Target, a DUF488 family protein from Acinetobacter: MQIQIKRAYSPVTAEDGLRILVDRLWPRGIKKQDAKIDLWPKEITPSTVLRQSYHQDLIGWEEFRAKYLLELMQHPETLAELRRLGQQNNISLITAAKNTSQNHAVVLKHYLEHPEEENT

Starting binder, a nanobody (VHH): QWQLVESGGGLVQAGGSLRLSCTASGFSSSSYIMGWYRQTAGNEREWVAFIKPDGGTNYADSVKGRFTISRDNAKNTVYLQMNSLKPEDTAVYYCATYEKDSVLPKSWGQGTPVTVSS

The two are predicted to dock like this:
Amino acid sequence: MQIQIKRAYSPVTAEDGLRILVDRLWPRGIKKQDAKIDLWPKEITPSTVLRQSYHQDLIGWEEFRAKYLLELMQHPETLAELRRLGQQNNISLITAAKNTSQNHAVVLKHYLEHPEEENT
Amino acid sequence: QWQLVESGGGLVQAGGSLRLSCTASGFSSSSYIMGWYRQTAGNEREWVAFIKPDGGTNYADSVKGRFTISRDNAKNTVYLQMNSLKPEDTAVYYCATYEKDSVLPKSWGQGTPVTVSS
């Protein structure tokens, strides 16, 4: 399984494989024809309320992560297909998030890579 | 309304070639990711190749250098040229398409069987 996370503002390369936008909103300042986004599955992005709660410091990282995992669990067929696509493709999860170590794409990547943890 | 029809399967000797076709109706295939999958009895469908609207292609490691996916937009048709066929390539081959807002395939064809004899 070859899944990476890339910032939306990083250069597009052939090694990116399938470029999957995992933000609910389109990245500011990037034209759609330039972004080369292949898929935009909004249903597995953090909900607007959850994203705003975290951005406004109403909840911390651990609460955000736990709630986002609960949202992901509502879409098991979508996650199963993402795993299948990643088994024999390079996949890039594209996000505009500034914090590269603590963001929803990191949570999603881990969840895709560790299916044994889905119901714990 | 979206329909995909595969054709071109059959029986071929190992080392031979086949070209599969997938003709779309009800939509313009040039606007979507089109893919080929294959399935052997008792197994899940295995991804084989994608072609993107911009013409970019991707292949599974097991078929790289032997299979080529291509598109003829005037015929609304996607092809899979399969060369240097091996008995391991024996499967039912399916064409699939994806909408941009989902990772789930929107439509599948009925499949075309391919048998590669040794």

The target's site combined a strand around L18, a loop from K36 to K42, and a helical face from E77 to Q88. At the start, binder I33, F50 and K52 met the strand and nearby loops, framework W47 lay against the end of the helix, and CDR3 reached both loop and helix.

All structures and binding outcomes here came from computation, not experiment. Each design was compared with the best one so far, called the reference. Numbering runs sequentially along each chain rather than by an antibody scheme.

## Design 1: S102T

S102T changed a CDR3 serine that only grazed target L39. Made in the reference, the swap left predicted binding about the same, and S102 stayed. The threonine brushed target L39, P41 and E43, probably too lightly for its extra methyl group to matter.

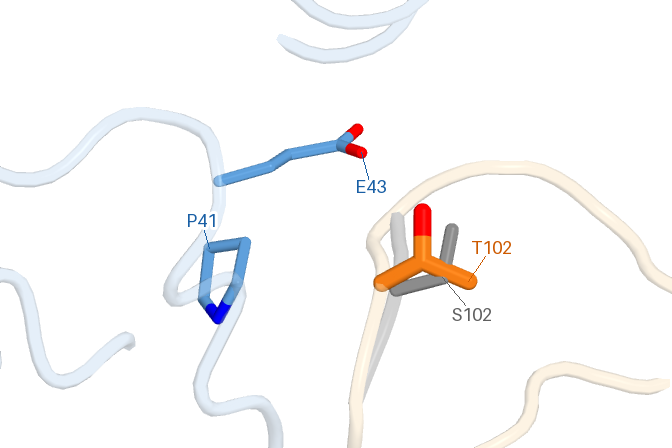
S102T near target P41 and E43, with the old side chain in gray, the new one in orange and target residues in blue. In every panel, a dashed line is a polar contact in that particular model; only those that persist from model to model count as bonds in the text.

## Design 2: K52D

K52D replaced a CDR2 lysine that hydrogen-bonded to the backbone of target G17 and lay against target D38, forming a salt bridge. The prediction placed it below the reference. No reliable pose emerged, but a short, negative side chain would be expected to lose the bridge and repel D38.

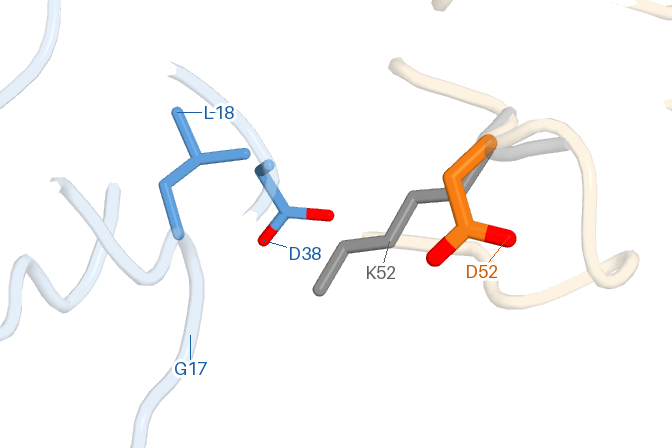
K52D laid onto the earlier pose, with target G17, L18 and D38.

## Design 3: K52R

K52R exchanged the same lysine, the partner of target G17 and D38, for another positive residue. Here predicted binding got better, and this design became the reference. Arginine made the same contacts, so they alone did not explain the gain. Its broad guanidinium group may have engaged the backbone and the carboxylate together more easily.

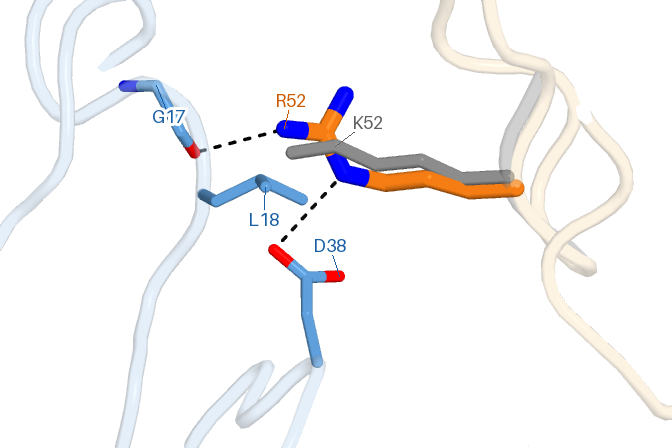
K52R with target G17, L18 and D38.

## Design 4: R52S

R52S put a small polar residue in place of the arginine bonded to target G17 and D38. The swap impaired modelled binding. Serine held no lasting contact, and the pose shifted: binder I33 left target D38, and binder Y98 lost its hydrogen bond to target E81. Binder W47 reached target L18 and L85, and binder N58 bonded to the G17 backbone, but these gains apparently could not cover the losses.

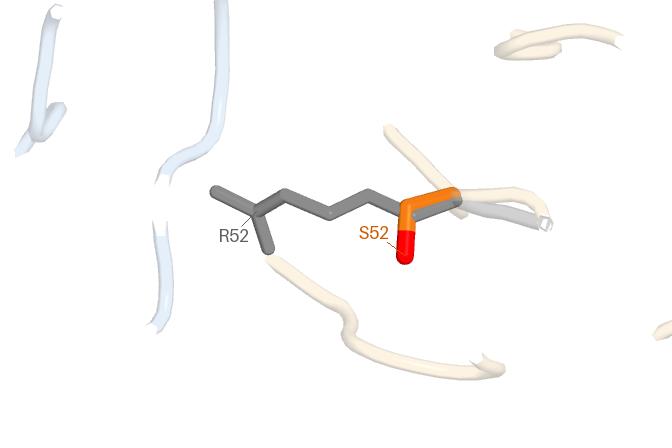
R52S, with the old binder laid onto the new pose.

## Design 5: R52Y+N58L

R52Y+N58L replaced both the arginine at target G17 and D38 and a CDR2 asparagine that skimmed target G17 and N89. The pair ranked far below the reference in predicted binding and could not be placed with confidence. Losing the positive charge at 52 was a likely cause, though neither swap was tried alone.

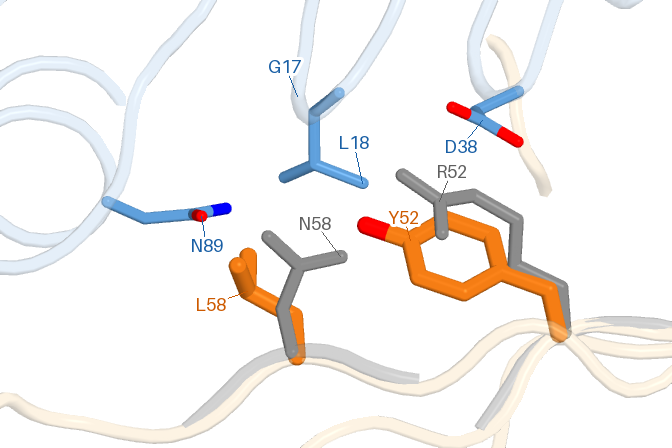
R52Y+N58L laid onto the earlier pose, with target G17, L18, D38 and N89.

## Design 6: D101S

D101S removed a CDR3 charge that sat at the fringe of target W40, P41 and K42. Predicted binding stayed about where it was. Serine touched the same residues just as lightly, suggesting that the aspartate had gained little from being near K42.

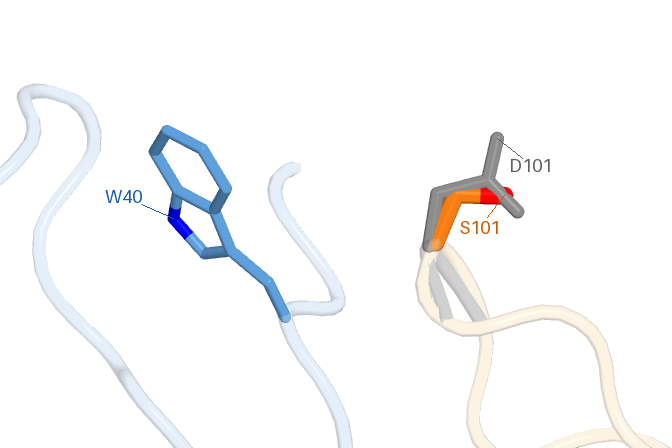
D101S beside target W40.

## Design 7: D101N

D101N turned that aspartate, loosely touching target W40, P41 and K42, into its neutral amide. The swap did not appreciably alter computed binding, so D101 stayed. Asparagine kept the faint contacts, while binder W47 added packing against target L85. Charge again seemed unimportant at 101.

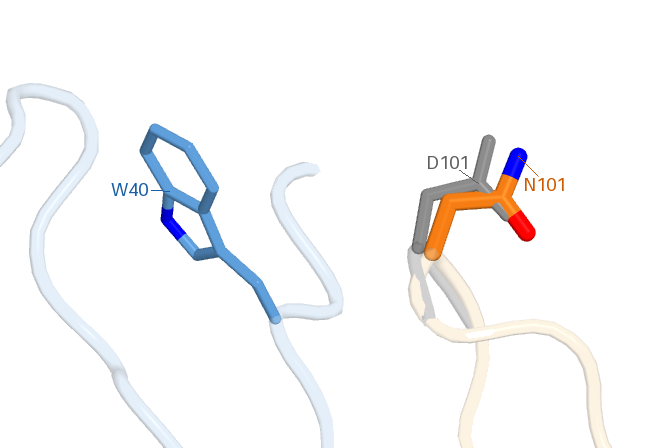
D101N beside target W40.

## Design 8: R52S+L104Y

R52S+L104Y changed the arginine holding target G17 and D38, along with a CDR3 leucine resting on target E77, T78 and E81. Modelling put the pair far below the reference, with no dependable pose. R52S alone had cost less, so the bulkier tyrosine may have fitted poorly against the helix, at least in this combination.

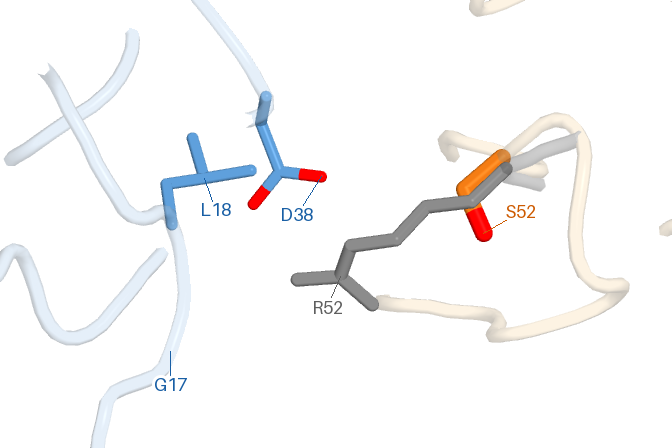
The R52S swap of this pair, with target G17, L18 and D38.

## Design 9: I33M+N58D

I33M+N58D altered a CDR1 isoleucine that leaned on target D38 and the asparagine at the edge of target G17 and N89. With this pair, predicted binding improved, and both swaps were carried forward. Methionine packed against target L18, D38 and L39, while D58 remained peripheral and binder Y98 lost its hydrogen bond to target E81. A longer, flexible chain reaching two leucines was a plausible reason, but the swaps were not separated.

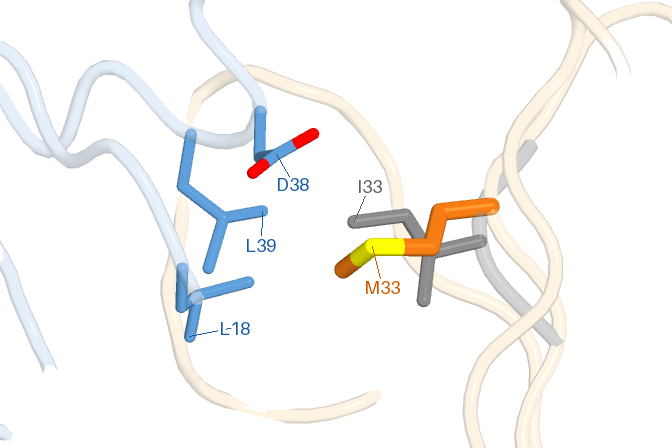
The I33M swap of this pair, with target L18, D38 and L39.

## Design 10: K100L

K100L replaced a CDR3 lysine that lay on target I37, hydrogen-bonded to its backbone, and shared a main-chain hydrogen bond with target W40. The swap boosted predicted binding and gave a new reference. Leucine kept the main-chain bond and traded the I37 contacts for packing on target L39 and W40. These hydrophobic neighbours probably suited a nonpolar side chain better than a charged one.

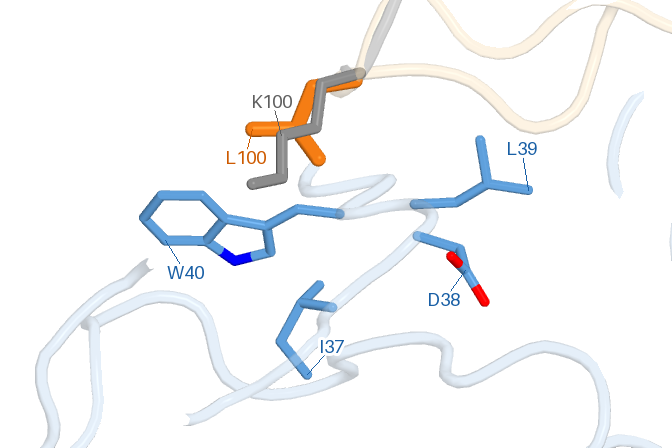
K100L with target I37, D38, L39 and W40.

## Design 11: V103H

V103H changed a CDR3 valine nestled among target L39, P41, T78, E81 and L82. The calculation placed it far below the reference and settled on no trustworthy pose. Histidine was probably too large and polar for this mostly hydrophobic recess between loop and helix.

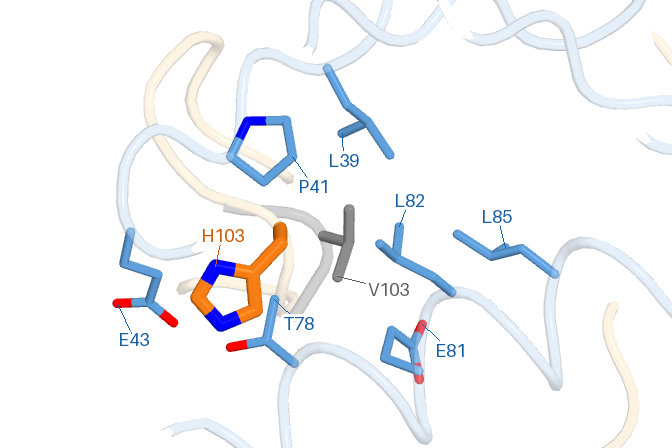
V103H with target L39, P41, E43, T78, E81, L82 and L85.

## Design 12: F50Q

F50Q removed a CDR2 aromatic ring that rested on target L18 and L85. In this case, predicted binding got far worse. The new contacts were uncertain, but a polar amide would likely cover two leucines less well than a phenyl ring.

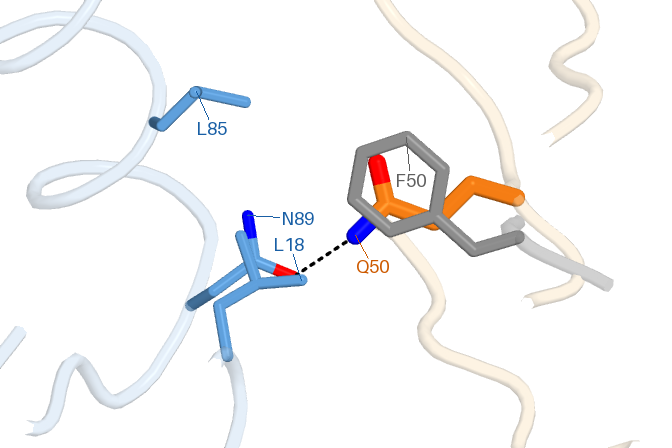
F50Q with target L18, L85 and N89.

## Design 13: F50H

F50H put a different ring in place of the phenylalanine on target L18 and L85. Introduced into the reference, it sharply impaired modelled binding and left the pose unresolved. Histidine is smaller and more polar, which suggested that this position needed hydrophobic surface as well as a flat shape.

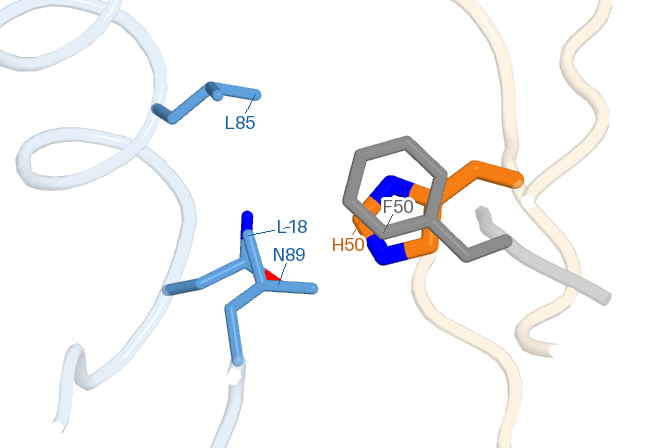
F50H with target L18, L85 and N89.

## Design 14: R52K

R52K restored the starting lysine where arginine engaged target G17 and D38. Its predicted binding fell far below that of the reference. Lysine kept the hydrogen bond, packing and salt bridge, although a backbone hydrogen bond between binder W47 and target Q88 disappeared. The direction agreed with design 3, but the contacts did not clearly explain so large a drop.

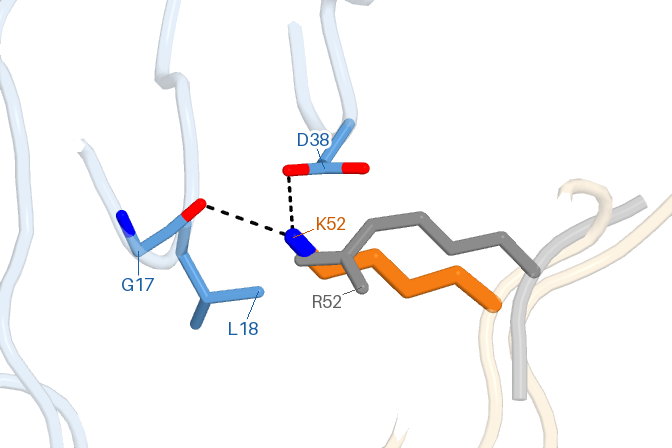
R52K with target G17, L18 and D38.

## Design 15: D54S+L100I

D54S+L100I replaced a CDR2 aspartate salt-bridged to target K36 and the leucine lying on target L39 and W40. For this pair, computed binding got worse. Serine found no steady partner. Isoleucine kept the L39 contact and the main-chain bond to W40, but no longer packed on that tryptophan. Either loss, or both, could have been responsible.

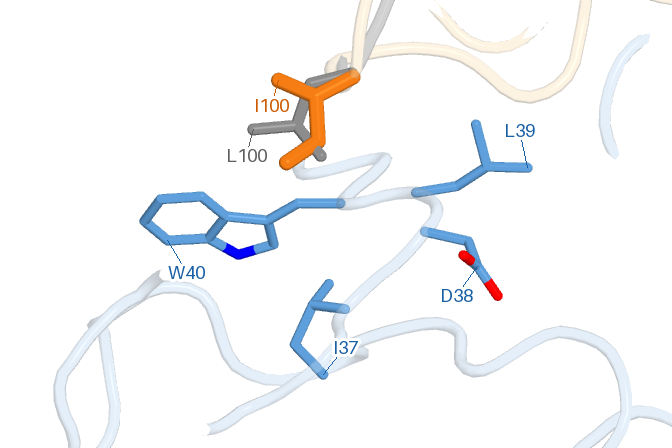
The L100I swap of this pair, with target I37, D38, L39 and W40.

## Design 16: F50N+Y98F

F50N+Y98F changed the phenylalanine covering target L18 and L85 and a CDR3 tyrosine touching target L39. Together, the swaps greatly weakened predicted binding, and no convincing pose was found. The result resembled the other polar swaps at 50, though the share due to Y98F remained unknown.

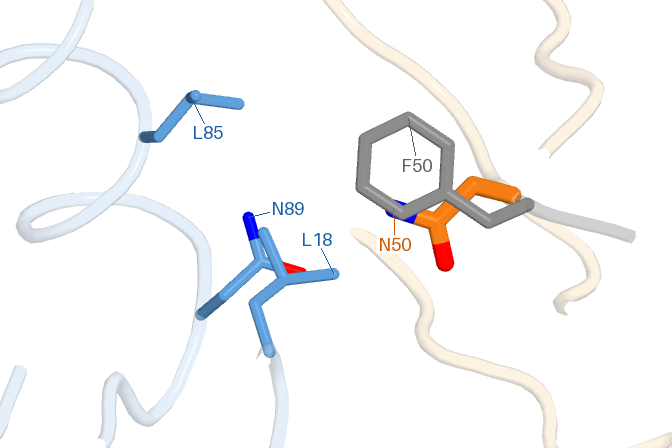
The F50N swap of this pair, with target L18, L85 and N89.

## The best design and what the predictions favored

Design 10 was the best overall, carrying I33M+K52R+N58D+K100L: QWQLVESGGGLVQAGGSLRLSCTASGFSSSSYMMGWYRQTAGNEREWVAFIRPDGGTDYADSVKGRFTISRDNAKNTVYLQMNSLKPEDTAVYYCATYELDSVLPKSWGQGTPVTVSS

It ranked far above the start in predicted binding, with a confidently modelled interface. The framework also took part: binder W47 met target Q88 and N89, and binder E44 and R45 formed salt bridges with target R84 and E81, respectively, although R45 also lay near the like-charged R84.

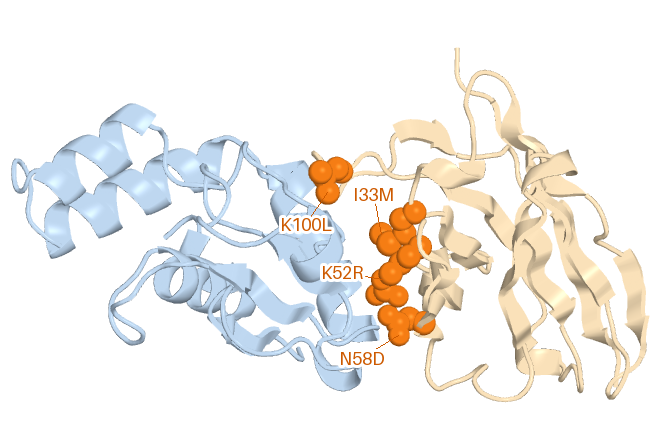
The final complex, with the target in pale blue, the binder in pale orange and side chains that differ from the start as orange spheres.

The predictions favored hydrophobic cover for the target's leucines. That meant phenylalanine at binder position 50 over target L18 and L85, a compact valine at 103 between loop and helix, and leucine at 100 against target L39 and W40. Beside this patch, they favored arginine at binder 52, facing target G17 and D38, even over lysine. Binder M33, D58, D54 and L104 belonged to the better-ranked designs, but were tested only in paired swaps.

Binder positions 101 and 102 tolerated the modest changes tried. The changes to avoid, by these predictions, were polar residues at 50, a bulky polar residue at 103, and giving up the arginine at 52.